Our target was a bacterial TfoX N-terminal domain-containing protein, with this sequence: MAYDEELAMRIKTNLKPLSQDITEKKMFGGLSYLYKGKMSIGIIKDELAVRVVSKKFNEVLKQPNVKPMMFTGKPMKNFVYVEPNGFETEEQLTYWVNLGLEHAKEKLKNR

We began with a minibinder of 74 residues: SLEVDERGYSPTLRRLIREAIVAYRNRDIAAMRRIRAQAAEHIHSIPEDEQDLAQFFLGVFYLKLGELIRELEQ

Let's first look at the site. The target's strands offered a hydrophobic surface that included M27, L34, M39, I44 and F79, along with the charged K25 and R51, while its loops contributed F28 and F71. The binder met this surface mainly with its third helix, helped by the other two helices and its N-terminal loop.

Every structure and outcome here was computed by a predictive model, and none was measured. Each variant was compared with the best design up to that point, which I'll call the template.

## Variant 1: E3→L and L53→Q

Swapping in E3→L and L53→Q gave a stronger predicted binder. Position 3, in the binder's N-terminal loop, had no consistent contact with either side chain. On helix 3, L53 had rested against the target's L34 and M39. Glutamine stayed against M39 and added hydrogen bonds to the target backbone at G37 and M39, and the binder shifted its seating.

An amide can satisfy exposed backbone groups as leucine cannot, which is a plausible explanation, although the two mutations were not tested apart. Both entered the template.

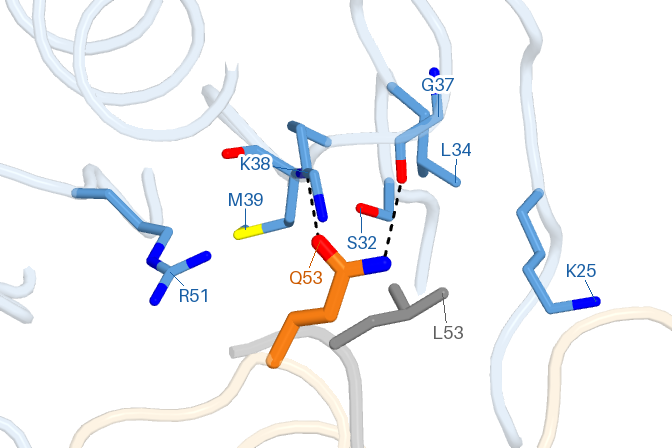
The binder's L53→Q mutation, with the old side chain in gray, the new in orange, and target residues including L34, G37 and M39 in blue. Each close-up shows one of several predicted models, with close polar atoms joined by dashes; the text goes by what most predictions agree on, which may be fewer bonds.

## Variant 2: F61→N

With F61→N, the modelled interaction suffered. The phenylalanine on helix 3 had lain against the target's F28, which asparagine hardly reached. That target ring also changed partners, leaving the binder's Y9, L13 and I17 for A20 and I21. A small polar side chain was probably a poor substitute for an aromatic neighbour, and F61 stayed.

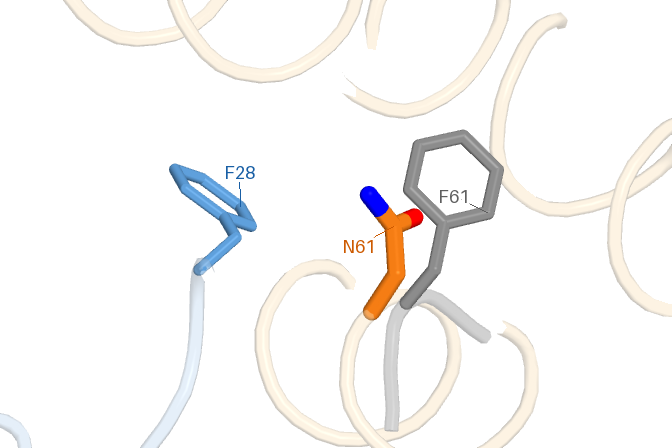
The binder's F61→N mutation, shown with the target's F28.

## Variant 3: Q53→M

The predicted effect of Q53→M on affinity was detrimental. Methionine made a nonpolar contact with the target's L34, but gave up the hydrogen bonds to the backbone of G37 and M39. Taken with the earlier leucine, this suggested that the position was better served by a hydrogen-bonding group than by hydrophobic bulk. The template kept Q53.

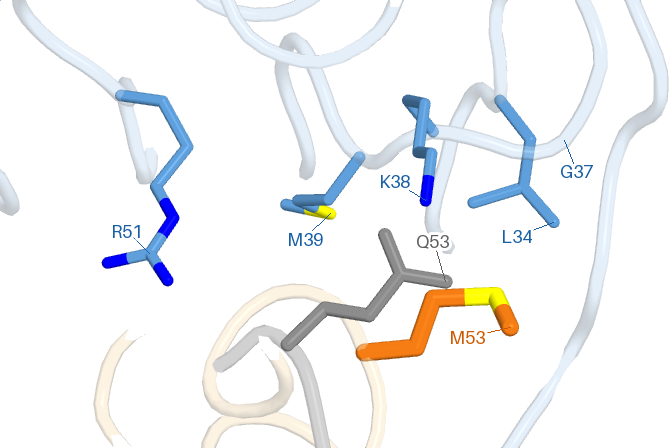
The binder's Q53→M mutation among target residues L34, G37, K38, M39 and R51.

## Variant 4: F57→A

In the F57→A variant, the binder's computed hold on the target was stronger. This helix 3 phenylalanine had leaned on the target's M27, whereas alanine only grazed M27 and F28. The binder settled differently, bringing its L2 against target F28, its V4 against target M27 and its I43 against target F71. Its Y9 and L13 meanwhile left F28.

Why would a smaller side chain help? Perhaps the ring had obstructed a better fit elsewhere. A57 was carried forward.

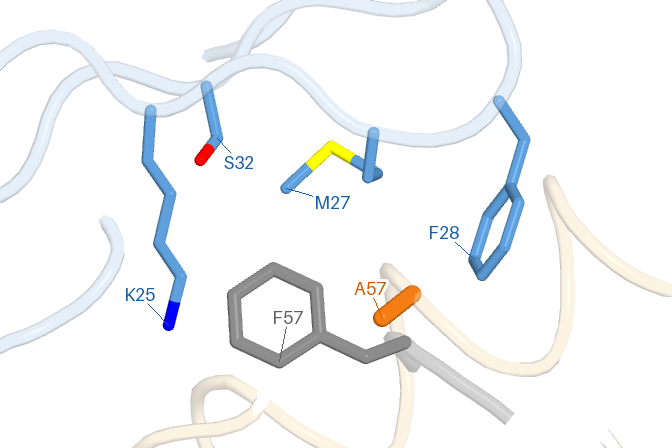
The binder's F57→A mutation with target residues K25, M27, F28 and S32.

## Variant 5: D5→L

Introducing D5→L left the design a weaker binder in the prediction. The aspartate, in the N-terminal loop, had sat against the target's K25, while leucine found no lasting partner. The binder's V4 also lost target M27 and F28, and its R7 lost a backbone hydrogen bond to K25. An acidic residue beside that lysine may have helped position the whole loop. D5 was retained.

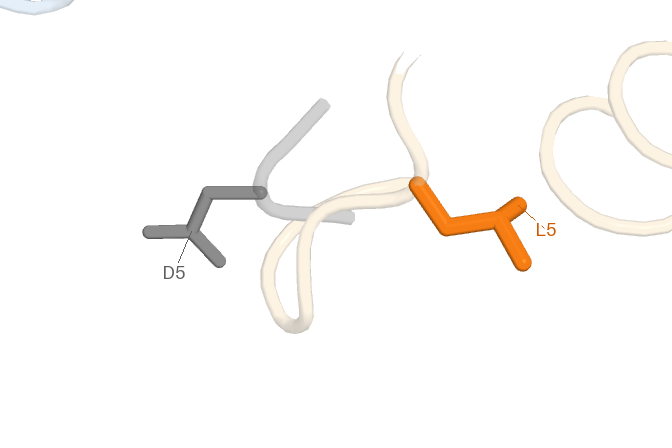
The D5→L mutation, with the old binder overlaid on the new pose and no target residue near enough to draw.

## Variant 6: L2→N

The predicted interaction between the target and the L2→N variant deteriorated. Leucine, near the binder's N-terminus, had covered part of the target's F28, and asparagine made no stable contact. Further along the loop, V4 left that same ring, and R7 and Y9 lost their contacts with target K25. In this template, L2 seemed to act as a hydrophobic tether, and it stayed in place.

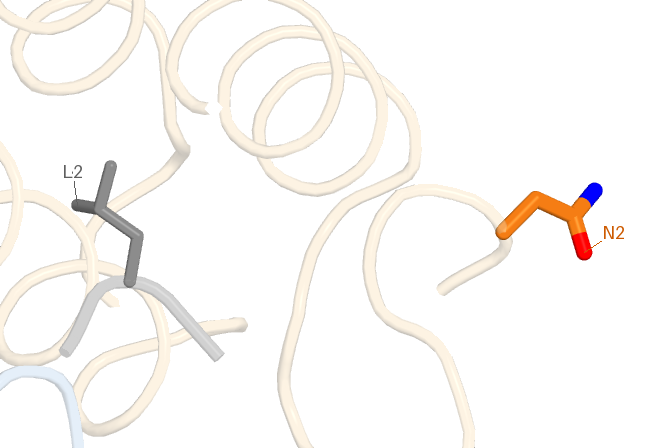
The L2→N mutation, with the earlier binder superimposed on the new pose and no target residue within drawing range.

## Variant 7: E67→Q

No real effect on affinity was expected from E67→Q. The glutamate, late in helix 3, had touched the target's M1 and hydrogen-bonded to its backbone. Glutamine only brushed M1, so neither that bond nor the negative charge appeared to contribute much. The template was left as it was.

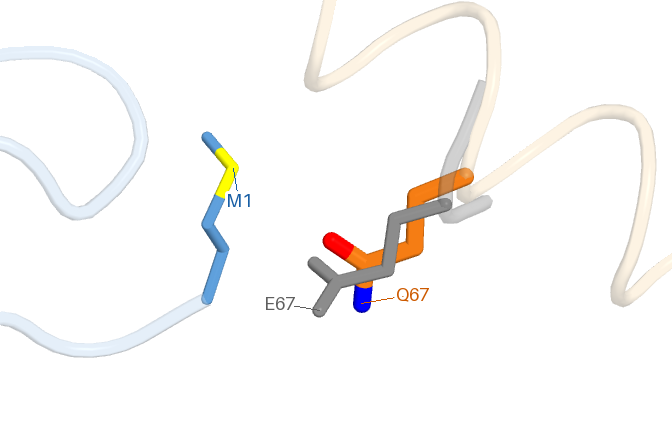
The binder's E67→Q mutation beside the target's M1.

## Variant 8: S1→F

With S1→F, the binder's modelled grip was weaker. The terminal serine had only skimmed the target's F28. Phenylalanine made fuller contact with it, while the binder's V4 lost target M27. That trade may have been unfavorable, though the contacts did not clearly explain the result. S1 remained.

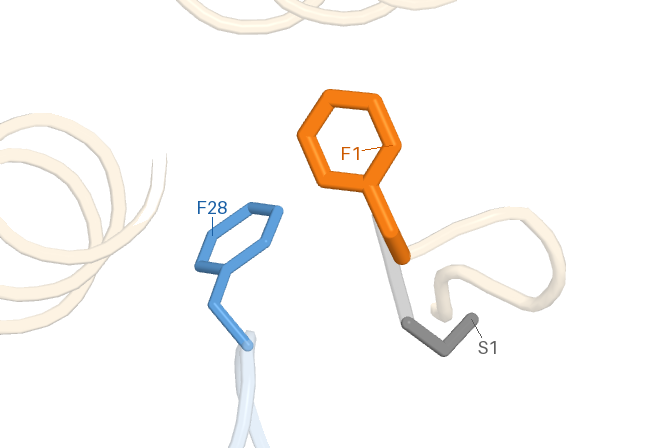
The binder's S1→F mutation next to the target's F28.

## Variant 9: E67→R

Swapping in E67→R left a binder predicted to be about as good as the template. Arginine lay against the target's M1 without glutamate's hydrogen bond, and the binder's L63 lost touch with M1. Elsewhere, the backbone of binder D52 gained a hydrogen bond to target R51. Even reversing the charge at position 67 seemed to matter little, and the mutation was not adopted.

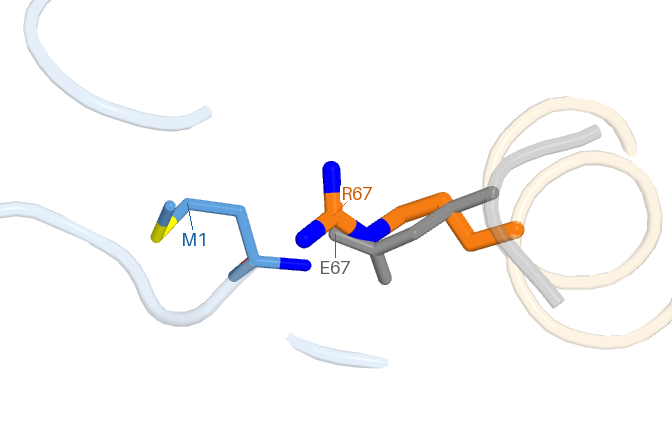
The binder's E67→R mutation, shown with the target's M1.

## Variant 10: Y9→I and I43→A

When Y9→I and I43→A came together, the computed interaction suffered badly. In the binder's loop, tyrosine had lain along the target's K25, whereas isoleucine met M27. On helix 2, alanine still reached the target's F71, as I43 had. The binder also lost the contact from L2 to target F28 and the hydrogen bond from Q53 to target K25.

The disturbance around that lysine made position 9 a suspect, but this pair alone could not assign the blame. Neither mutation was kept.

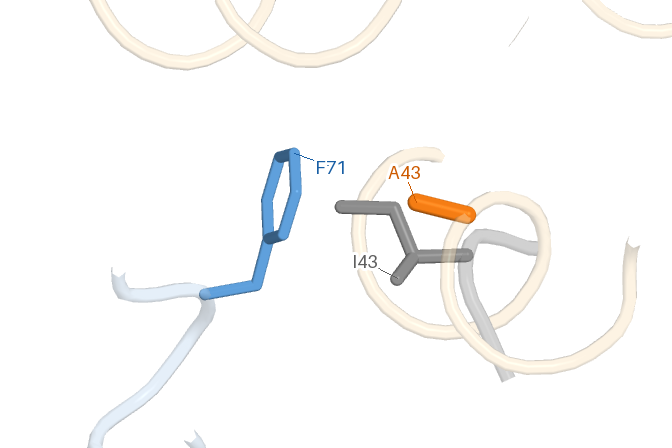
The binder's I43→A mutation beside the target's F71.

## Variant 11: A40→E and E48→Q

For A40→E with E48→Q, the predicted effect on affinity was negligible. On helix 2, the longer glutamate reached the target's T72, which alanine had scarcely met. Loop position 48 stayed at the fringe of target K107. The binder's I43 and F56 lost target F71 and M69, respectively, so gains and losses may have cancelled. The template did not change.

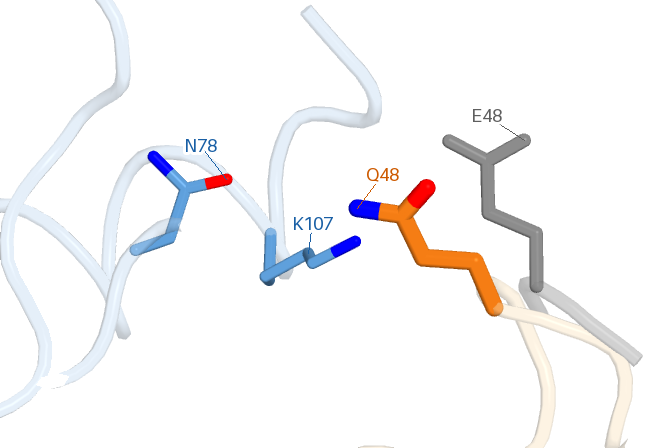
The binder's E48→Q mutation with target residues N78 and K107.

## Variant 12: F61→L

In the F61→L variant, the binder's predicted hold was far weaker. Leucine still sat against the target's F28, although the binder's F56 lost target M69 and its L63 lost target M1. These changes did not readily account for so large a drop. Since both a polar and an aliphatic replacement had fared worse, the flat aromatic ring itself probably mattered, and F61 was kept.

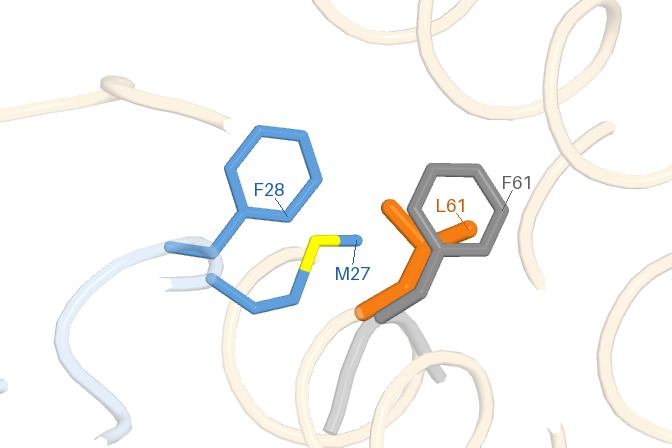
The binder's F61→L mutation with the target's M27 and F28.

## Variant 13: L63→Y

Putting in L63→Y produced a weaker binder in the model. From helix 3, leucine had bridged the target's M1, I44 and F71. Tyrosine kept only F71, and the binder's E67 also drew back from M1. The larger, more rigid side chain presumably fitted less well between those hydrophobic residues. L63 stayed.

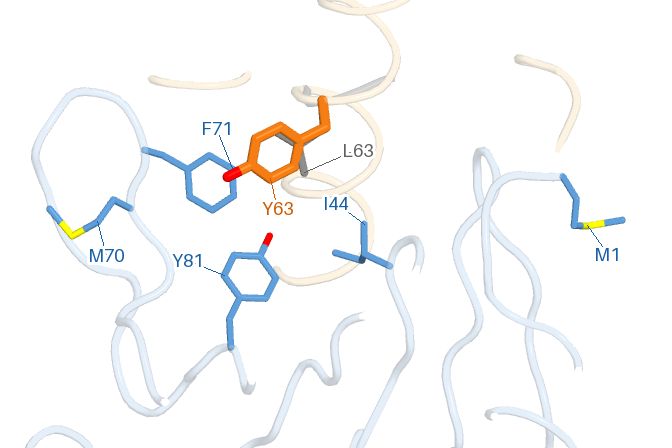
The binder's L63→Y mutation among target residues including M1, I44 and F71.

## Variant 14: L2→T and V4→Y

The modelled interaction suffered severely with L2→T and V4→Y. L2 had touched the target's F28, and V4 both M27 and F28, but neither replacement held a consistent contact. The binder's R7, Y9 and Q53 also lost interactions with target K25, although its E6 gained a backbone hydrogen bond there. The loop had apparently lost its hydrophobic footing. The two effects could not be separated, and both mutations were dropped.

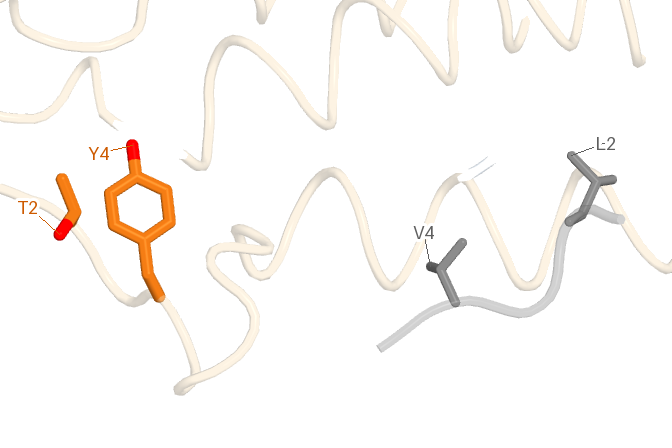
The L2→T and V4→Y mutations, with the old binder laid over the new pose and no target residue close enough to show.

## Variant 15: Q55→H and E67→D

Essentially no change in affinity was expected from Q55→H with E67→D, both on helix 3. Histidine kept glutamine's contacts with the target's M76 and F79 but lost its hydrogen bond to R51. The shorter aspartate lost the bond to target M1 and hardly reached that residue. Neither bond looked essential, though a new one from binder H44 to the backbone of target F71 may have compensated. The template stood.

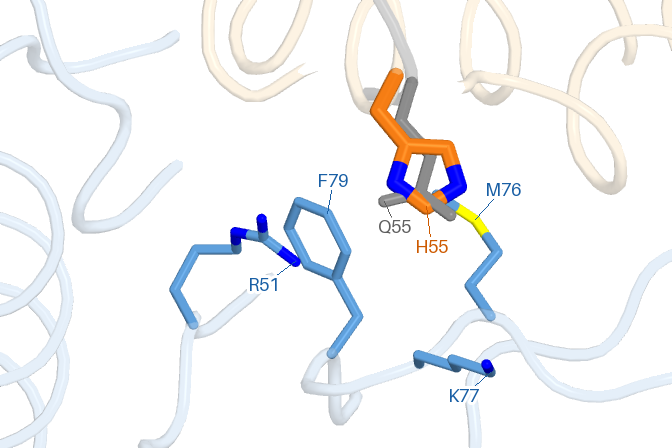
The binder's Q55→H mutation with target residues R51, M76, K77 and F79.

## Variant 16: L13→F

With L13→F, the binder's computed hold on the target was stronger. In the template, this helix 1 leucine had no persistent contact. Phenylalanine reached the target's F28, while the binder's L2 let go of it. Binder Q53 moved its hydrogen bond from target K25 to S32 and settled against M39, and binder A57 closed in on target M27. A ring supported by a helix may have been a steadier partner for F28 than a leucine on a terminal loop. F13 joined the template.

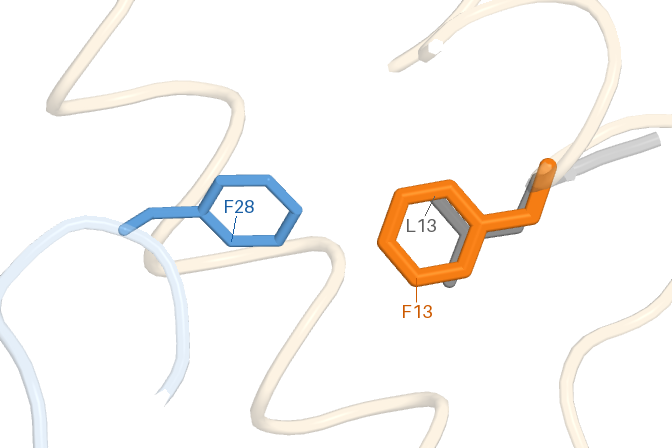
The binder's L13→F mutation beside the target's F28.

## Variant 17: Y9→R

Swapping in Y9→R left a far weaker predicted binder. Tyrosine had rested along the target's K25, whereas arginine made only glancing contact with M27. The binder's R7 lost its backbone hydrogen bond to K25, and its V4 lost M27. An aromatic face can cradle a lysine side chain, which neither arginine nor the earlier isoleucine could offer, and charge repulsion may have added to the cost here. Y9 was retained.

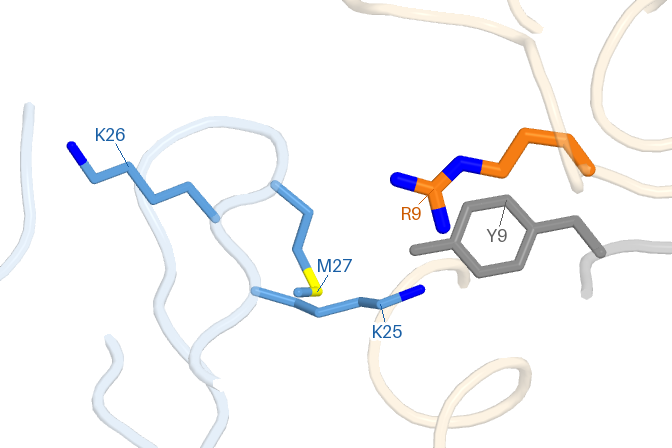
The binder's Y9→R mutation with target residues K25, K26 and M27.

## What this target wanted

The best design was variant 16, which carried E3→L, L13→F, L53→Q and F57→A. It was predicted to bind far better than the starting design, with a confidently modelled interface.

Here is its sequence: SLLVDERGYSPTFRRLIREAIVAYRNRDIAAMRRIRAQAAEHIHSIPEDEQDQAQFALGVFYLKLGELIRELEQ

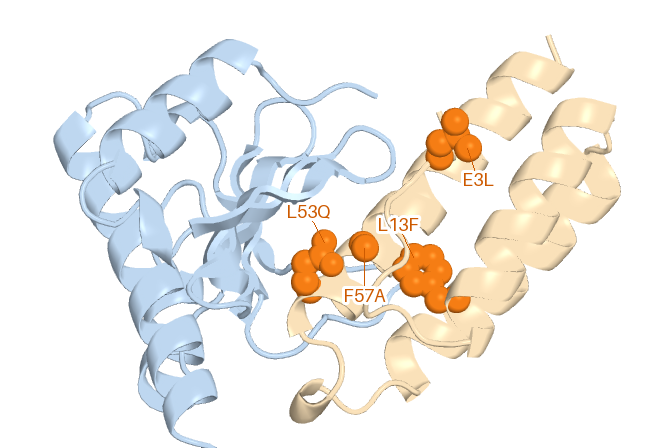
The whole final complex, with the target in pale blue, the binder in pale orange and the side chains that differ from the start as orange spheres.

So what did the predictions favor? Helix 3 carried the centre of the interface, with F56 set among target residues including M27, M39, I44 and F79, although that position was never varied. Around it, the better designs had a hydrogen-bonding glutamine at 53, a small alanine at 57 and a leucine at 63. They met the target's F28 with aromatic rings at binder positions 13 and 61. In the binder's N-terminal loop, they kept D5 and Y9 beside target K25, and a compact hydrophobic V4 against target M27 and F28. Binder position 67 tolerated acidic, neutral and basic side chains.

The predictions argued against removing the ring at 9 or 61, placing a bulky aromatic at 1, 57 or 63, or making 5 or 53 hydrophobic. A polar residue at 2 was also unfavorable, at least before F13 arrived. Overall, they favored a binder that surrounded the target's F28 with aromatic partners, held its loop along the target's K25, and left helix 3 room to settle onto the strands.